The target is TagF, a protein associated with the type VI secretion system, from Sphingomonadales; the sequence used may be just one domain of it. Its site combined helical surfaces, strands and the loops around them, and the binder was a 64-residue minibinder. All structures and binding effects described here came from model predictions, and experiments might show something different.

Target sequence: MGAPVAGPVPGLFGKLPAHGDFVRRGWPDETVDAVDRWLTDGIAVARETRDDTDFAAWMHGAPLWLGYVPPGMLGPLALHIGLAPSIDRAGRLFPIAAGVAGDADATWKRVSTGFGAVLDTAIYDALAGRVDADGLVDAIATRAPVDHAGDAPARSAWWLGSPAEDAPVLETEAIDSALLERLLCEGQS

Starting binder: MSEEERRRRRRRFSRYQKALAERQLEIVEEKLEELEESGSDDPRLEKYRARRPILLKELEEMDQ

Here is the predicted structure of the unmutated complex.
């Protein structure tokens, strides 16, 4: 019934400085809706115990995380995304998630071949105000050779983008508000 | 861990933290200009005036 399987689909959800409201691009509705719910619920939880000053400090401390999410944990597709704190043109703080969604093998091959560096650069350019949401999608729509890789993992995995050389990989079996709070904290103190 | 070691770790700011602070500073400065030009008594004016030096200090610390 469906179209032939293509490589993983580039997309995004969140806020970017070039836009005055939430942006969503590229991903199928079930995937972008799952990301939306995860981020929206997690930010609501983070705000429950923080006034505006504390919330801003919390968001400003966050780095970029890169992640792989197996299918079924955050919508039906596997995801390889970067997640960073962000802000819209009106000054409202909310993260940006951008990356690719597809079947587990194709998506994991992107992880295994270093596609995270593409995400890192593209998301930074958008946060720096150099591109808008369409430019971000274009930057991550690059085609790279895909070599053989090991089996896709069954757990999600998250690691810092740019170059905490010895930083641990965080693994989780749930994509919930506690994970988001952990990823968007300044550090582990 | 000593406070000096914690300071060294904080000096390893990601470029994302810098980009976010820069975008927020641009917005705060724009809002201050609007409110001060209009002669507004808006209570947010004092909050923006307080926020600006905090952002400037963060950006200074990130420029290592």
């Amino acid at each position: 019934m469906g179209a032939p399987v293509a490589g993983p689909v580039p997309g995004l959800f969140g806020k970017l400085p070039a836009h005055g409201d939430f942006v969503r691009r590229g991903w199928p509705d079930e995937t972008v809706d799952a990301v939306d719910r995860w981020l929206t619920d997690g930010i609501a939880v983070a705000r429950e115990t923080r006034d505006d000053t504390d919330f801003a400090a919390w968001m400003h401390g966050a780095p970029l995380w890169l992640g792989y999410v197996p299918p079924g944990m955050l919508g039906p597709l596997a995801l390889h995304i970067g997640l960073a704190p962000s802000i819209d043109r009106a000054g409202r703080l909310f993260p940006i998630a951008a990356g690719v969604a597809g079947d587990a093998d194709a998506t994991w091959k992107r992880v295994s071949t270093g596609f995270g560096a593409v995400l890192d650069t593209a998301i930074y350019d958008a946060l720096a105000g150099r591109v808008d949401a369409d430019g971000l999608v274009d930057a991550i729509a690059t085609r790279a050779p895909v070599d053989h890789a090991g089996d896709a993992p069954a757990r999600s995995a998250w690691w810092l983008g740019s170059p905490a050389e010895d930083a641990p990989v965080l693994e989780t079996e749930a994509i919930d508000s506690a994970l988001l709070e952990r990823l968007l904290c300044e550090g582990q103190s | 861990m000593s406070e000096e070691e914690r300071r060294r770790r904080r000096r390893r700011f990601s470029r994302y933290q810098k980009a976010l602070a820069e975008r927020q500073l641009e917005i705060v400065e724009e809002k201050l200009e609007e409110l001060e030009e209009s002669g507004s008594d808006d209570p947010r004016l004092e909050k923006y005036r307080a926020r600006r030096p905090i952002l400037l200090k963060e950006l200074e610390e990130m420029d290592q």

On the target, one helical stretch presented H60 and G61, another presented D120, I123, Y124, L127 and A128, and the strands contributed P85, S86, I87, G91 and L93. The binder lay against this site mainly through its second helix, with E58 reaching in from the third. Each round's swaps were made on the working design, the best so far, and judged against it. All swaps were in the binder.

## Round 1: positions 20 and 51

L20->I with R51->M was predicted to bind far more weakly. L20 had packed against the target's H60, P85, S86, I87 and L93, while R51 only grazed A56 and H60. The variant could not be placed reliably on the target. Isoleucine branches closer to the backbone than leucine and may have fitted this pocket poorly, but the swaps were not separated here.

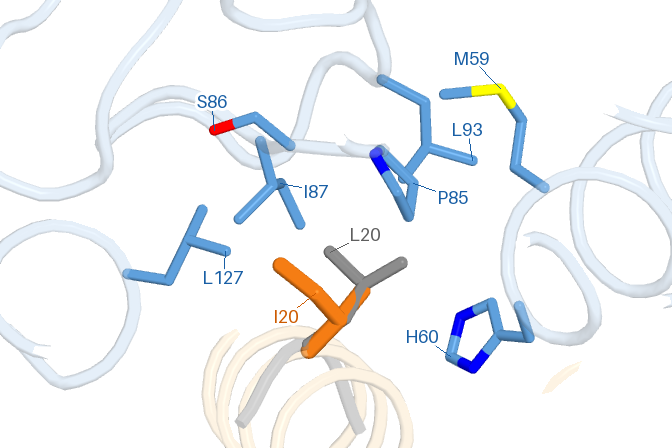
L20->I near target H60, P85, I87 and L93, with the old side chain gray, the new one orange and target residues blue. Only one of the repeated predictions is pictured each time, with dashes for its possible hydrogen bonds; a bond that most other predictions lack is treated as absent in the text.

## Round 2: positions 15 and 20

R15->Q and L20->P together were predicted to be very harmful, and no dependable binding arrangement emerged. R15 had formed a salt bridge with the target's D120 and rested against Y124. Glutamine lacks the charge for that bridge, while proline tends to disrupt a helix and would fill less of L20's pocket. Either could have been responsible.

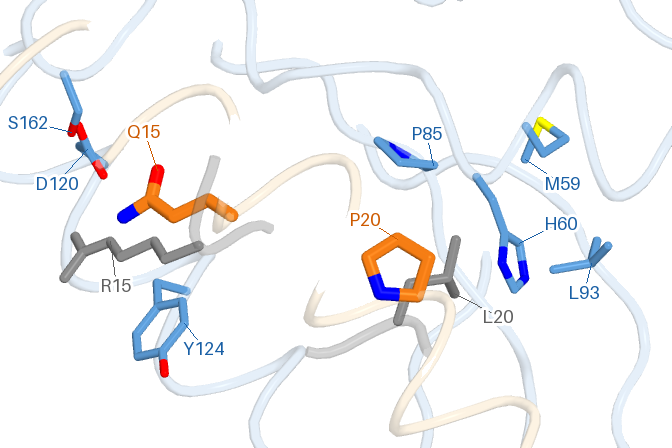
L20->P and R15->Q, with the variant laid onto the earlier pose, near target H60, L93, D120 and Y124.

## Round 3: positions 10 and 15

Combining R10->K with R15->Q gave a design predicted to bind much more weakly, again with no trustworthy placement. R10, in a binder loop, had made no lasting target contact, and lysine preserved its charge. Losing R15's salt bridge to the target's D120 was therefore the likelier cause, although R15->Q was never tested alone.

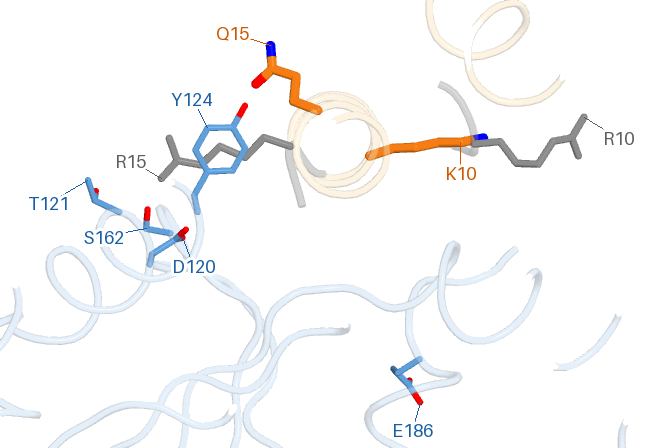
R15->Q and R10->K, with target D120, T121 and Y124 among the residues drawn.

## Round 4: position 16

Y16->H was predicted to bind far more tightly and became the working design. Tyrosine had packed against the target's L64, I123, Y124 and L127 and hydrogen-bonded to D120, including its backbone. Histidine kept all of this and also packed against D120.

Nearby, binder R15 gained a hydrogen bond to target T121, binder A19 gained contact with Y124, and binder Q17 shifted its packing from G61 to A62. The smaller ring probably let the helix settle closer while still offering a polar partner to the aspartate.

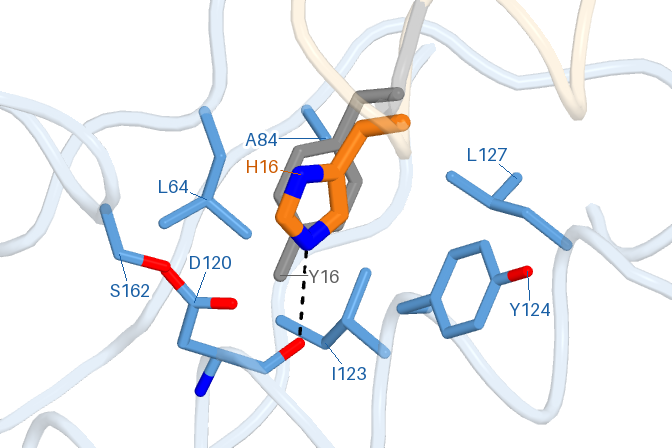
Y16->H among target L64, D120, I123, Y124 and L127.

## Round 5: positions 3 and 23

The prediction for E3->D with R23->Y was weaker binding, so the pair was dropped. Position 3 had no persistent target contact either way. R23 had packed against the target's P17 and L127; tyrosine kept P17, traded L127 for I87 and hydrogen-bonded to the backbone of R89.

Binder I27 lost its own contact with I87, while binder L55 and E58 gained packing on target H60. The bulky ring may have crowded I27 away, though an effect of E3->D could not be excluded.

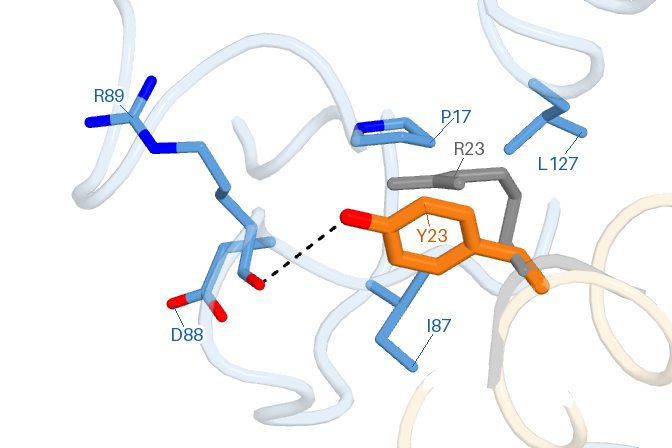
R23->Y near target P17, I87, R89 and L127.

## Round 6: position 10

R10->N was predicted to be harmless but brought no gain, and the working design stayed as it was. Neither side chain engaged the target consistently. The tolerance for losing this charge strengthened the suspicion that R15->Q had caused the drop in round 3.

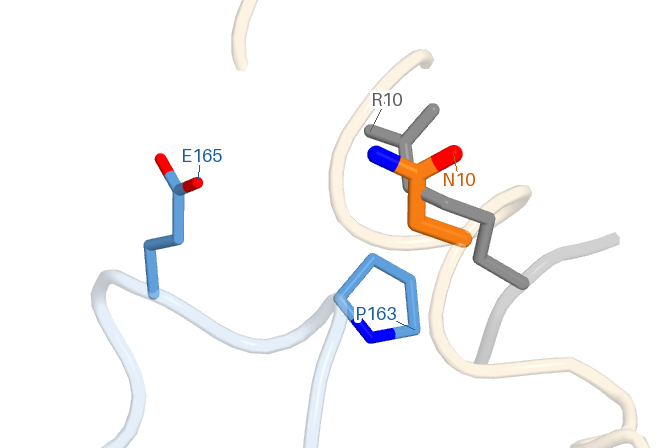
R10->N with target P163 and E165.

## Round 7: positions 19 and 20

With A19->R and L20->F, the binder was predicted to bind much more weakly, and its position on the target became uncertain. A19 had sat against the target's Y124, L127 and A128, and L20 had occupied the pocket by H60 and the strands. Both swaps added bulk where the helix lay close, so crowding was a plausible cause, with neither singled out.

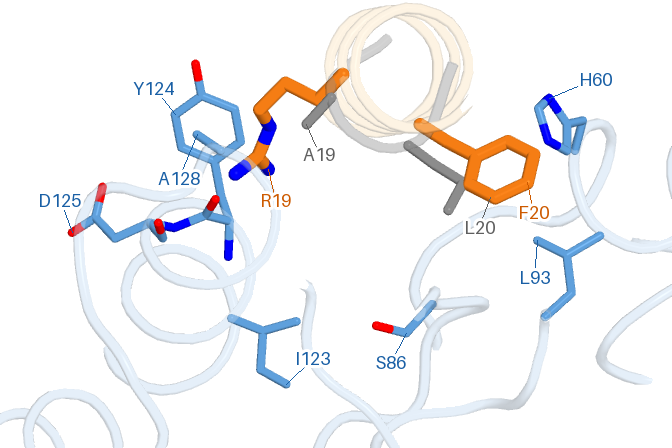
L20->F and A19->R, with the variant laid onto the earlier pose, near target H60, L93, Y124 and A128.

## Round 8: positions 5 and 24

E5->R with Q24->H was predicted to bind more tightly, and both swaps joined Y16->H in the working design. Position 5 showed no stable target contact before or after. Q24 had hydrogen-bonded to the target's H60 and packed against H60 and I87; histidine retained those interactions and also reached L93.

A flat, polar ring seemed to suit a spot with both a hydrogen-bonding partner and hydrophobic neighbours. That made Q24->H the likelier contributor, but it was not isolated from the charge reversal at position 5.

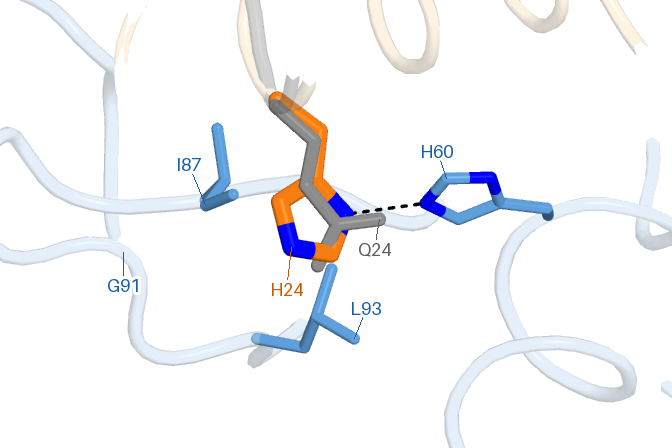
Q24->H beside target H60, I87, G91 and L93.

## Round 9: positions 23 and 54

R23->Q with I54->M was predicted to leave binding about the same and was not kept. Arginine had packed against the target's P17, L127 and A128, whereas glutamine packed on P17 and hydrogen-bonded to the backbone of A128. Position 54 merely went from brushing target T53 to brushing A56.

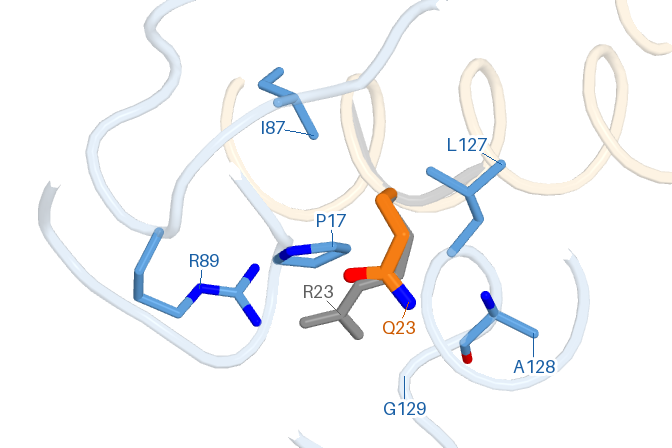
R23->Q near target P17, L127 and A128.

## Round 10: position 51

On its own, R51->M was predicted to be harmless, with no advantage to carry forward. A hydrogen bond to the backbone of target D52 gave way to packing against A56. Binder I54 gained contact with T53, and binder Q17 lost its hydrogen bond to the backbone of H60.

These exchanges apparently balanced. The result also pointed to L20->I as the problem in round 1, although the working design had changed since then.

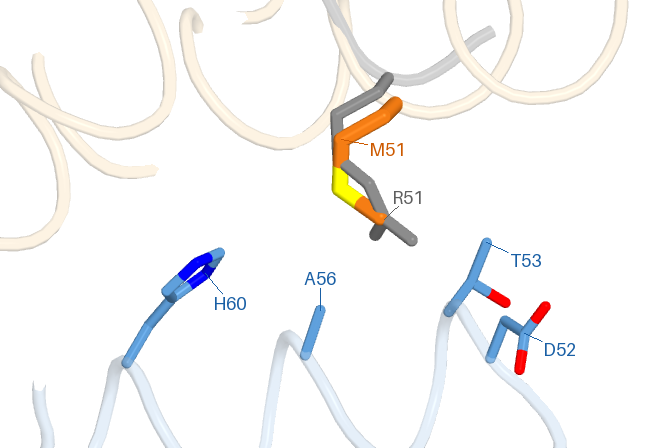
R51->M near target D52, T53, A56 and H60.

## Round 11: position 50

A50->K made no appreciable difference to predicted binding and was set aside. Neither residue held a contact with the target, so the added length and charge presumably faced solvent.

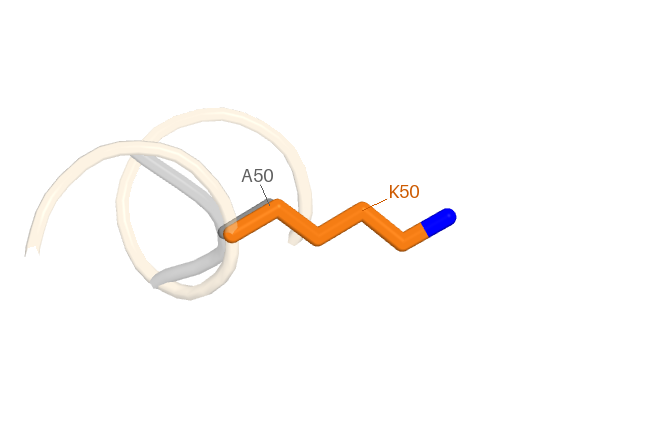
A50->K, with no target residue close enough to be drawn.

## Round 12: positions 23 and 51

Pairing R23->Q with R51->M was predicted to be neutral, and the working design stood. Q23 again touched the target's P17 and bonded to the backbone of A128, while M51 packed on A56 in place of the bond to D52. Neither arginine's charge appeared necessary.

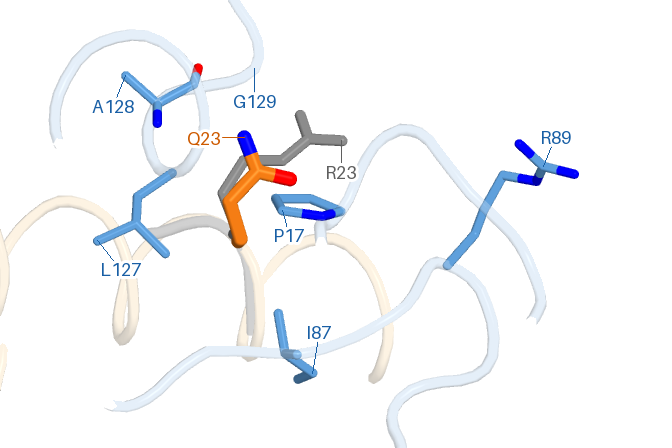
R23->Q with target P17, R89, L127 and A128.

## Round 13: position 23

R23->Q alone was predicted to bind about as tightly as the working design and was not adopted. The hydrogen bond to the backbone of target A128 seemed to offset the packing lost against L127 and A128. Since glutamine also gave up both the charge and the L127 contact, those losses alone were unlikely to explain the result with tyrosine in round 5.

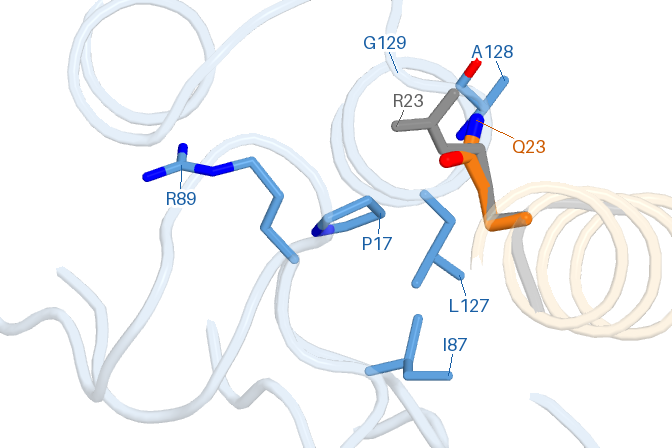
R23->Q alongside target P17, I87, L127 and A128.

## Round 14: position 30

E30->G was predicted to be harmless, though not helpful, and was left out. This position in the second helix had no regular target contact with either residue. Glycine generally destabilizes helices, but no such cost showed in the binding prediction.

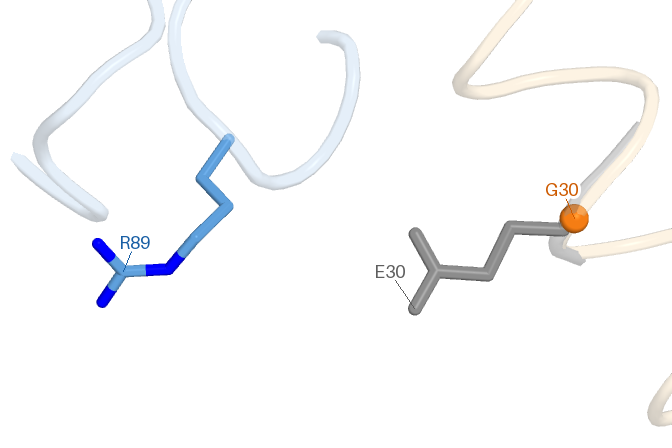
E30->G with target R89.

## Round 15: position 14

Predicted binding held roughly level with S14->N, which was not retained. Serine, in a binder loop, had skimmed the target's S162, and asparagine also lightly touched P63, L64 and P163. Binder E58 lost its hydrogen bond to target H60 without an evident penalty.

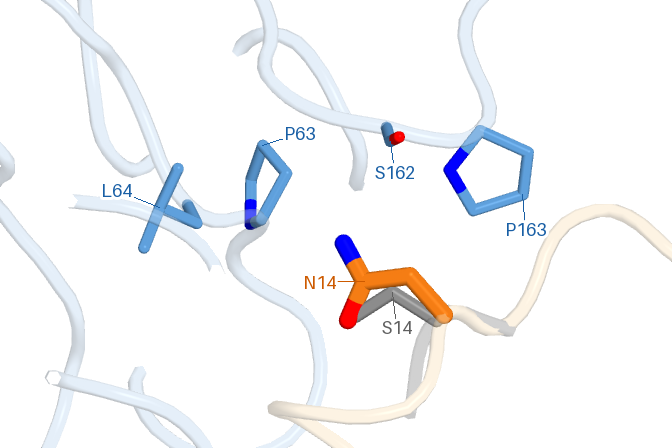
S14->N near target P63, L64, S162 and P163.

## Round 16: position 9

R9->L was predicted to have little effect, leaving the working design unchanged. This residue in the first helix kept no contact with the target as either arginine or leucine.

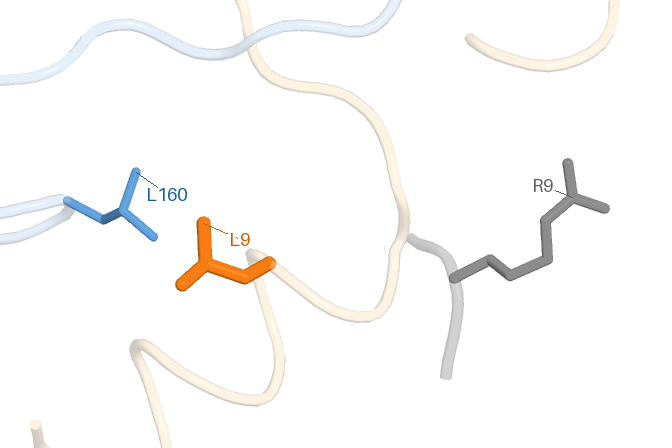
R9->L, with the old binder laid onto the new pose and target L160 drawn.

The best design overall was the one from round 8, carrying E5->R, Y16->H and Q24->H. It was predicted to bind far more tightly than the start, with a confidently modelled interface.

Final binder: MSEERRRRRRRRFSRHQKALAERHLEIVEEKLEELEESGSDDPRLEKYRARRPILLKELEEMDQ

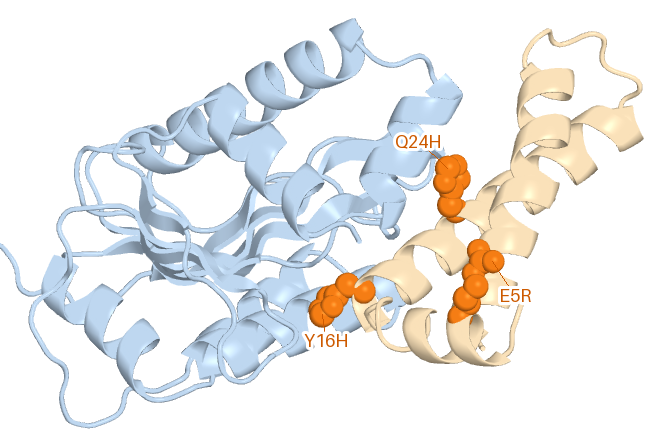
The whole final complex, with the target pale blue, the binder pale orange and side chains that differ from the start as orange spheres.

For this target, the predictions favored a closely seated helix, with binder positions 15, 16, 19, 20 and 24 at its core. The clearest preference was histidine over tyrosine at 16, a compact polar ring bonding to target D120 beside L64, I123, Y124 and L127. Results from paired swaps also supported a positive R15 for D120, a small A19 against Y124, L127 and A128, L20 in the pocket by H60, I87 and L93, and H24 against those same residues.

Binder Q17 bonded to the backbone of target H60 and G61, and I27 packed on I87, but neither was varied. The third helix added K47 and R51 against target D52, and L55 and E58 against H60. Position 23 accepted flexible arginine or glutamine, position 51 accepted arginine or methionine, and the swaps at 9, 14, 30 and 50, like R10->N, offered no predicted gain. The predictions argued against designs that neutralized R15, enlarged A19, replaced L20 with isoleucine, proline or phenylalanine, or placed tyrosine at 23, although each of those swaps was tested only alongside another.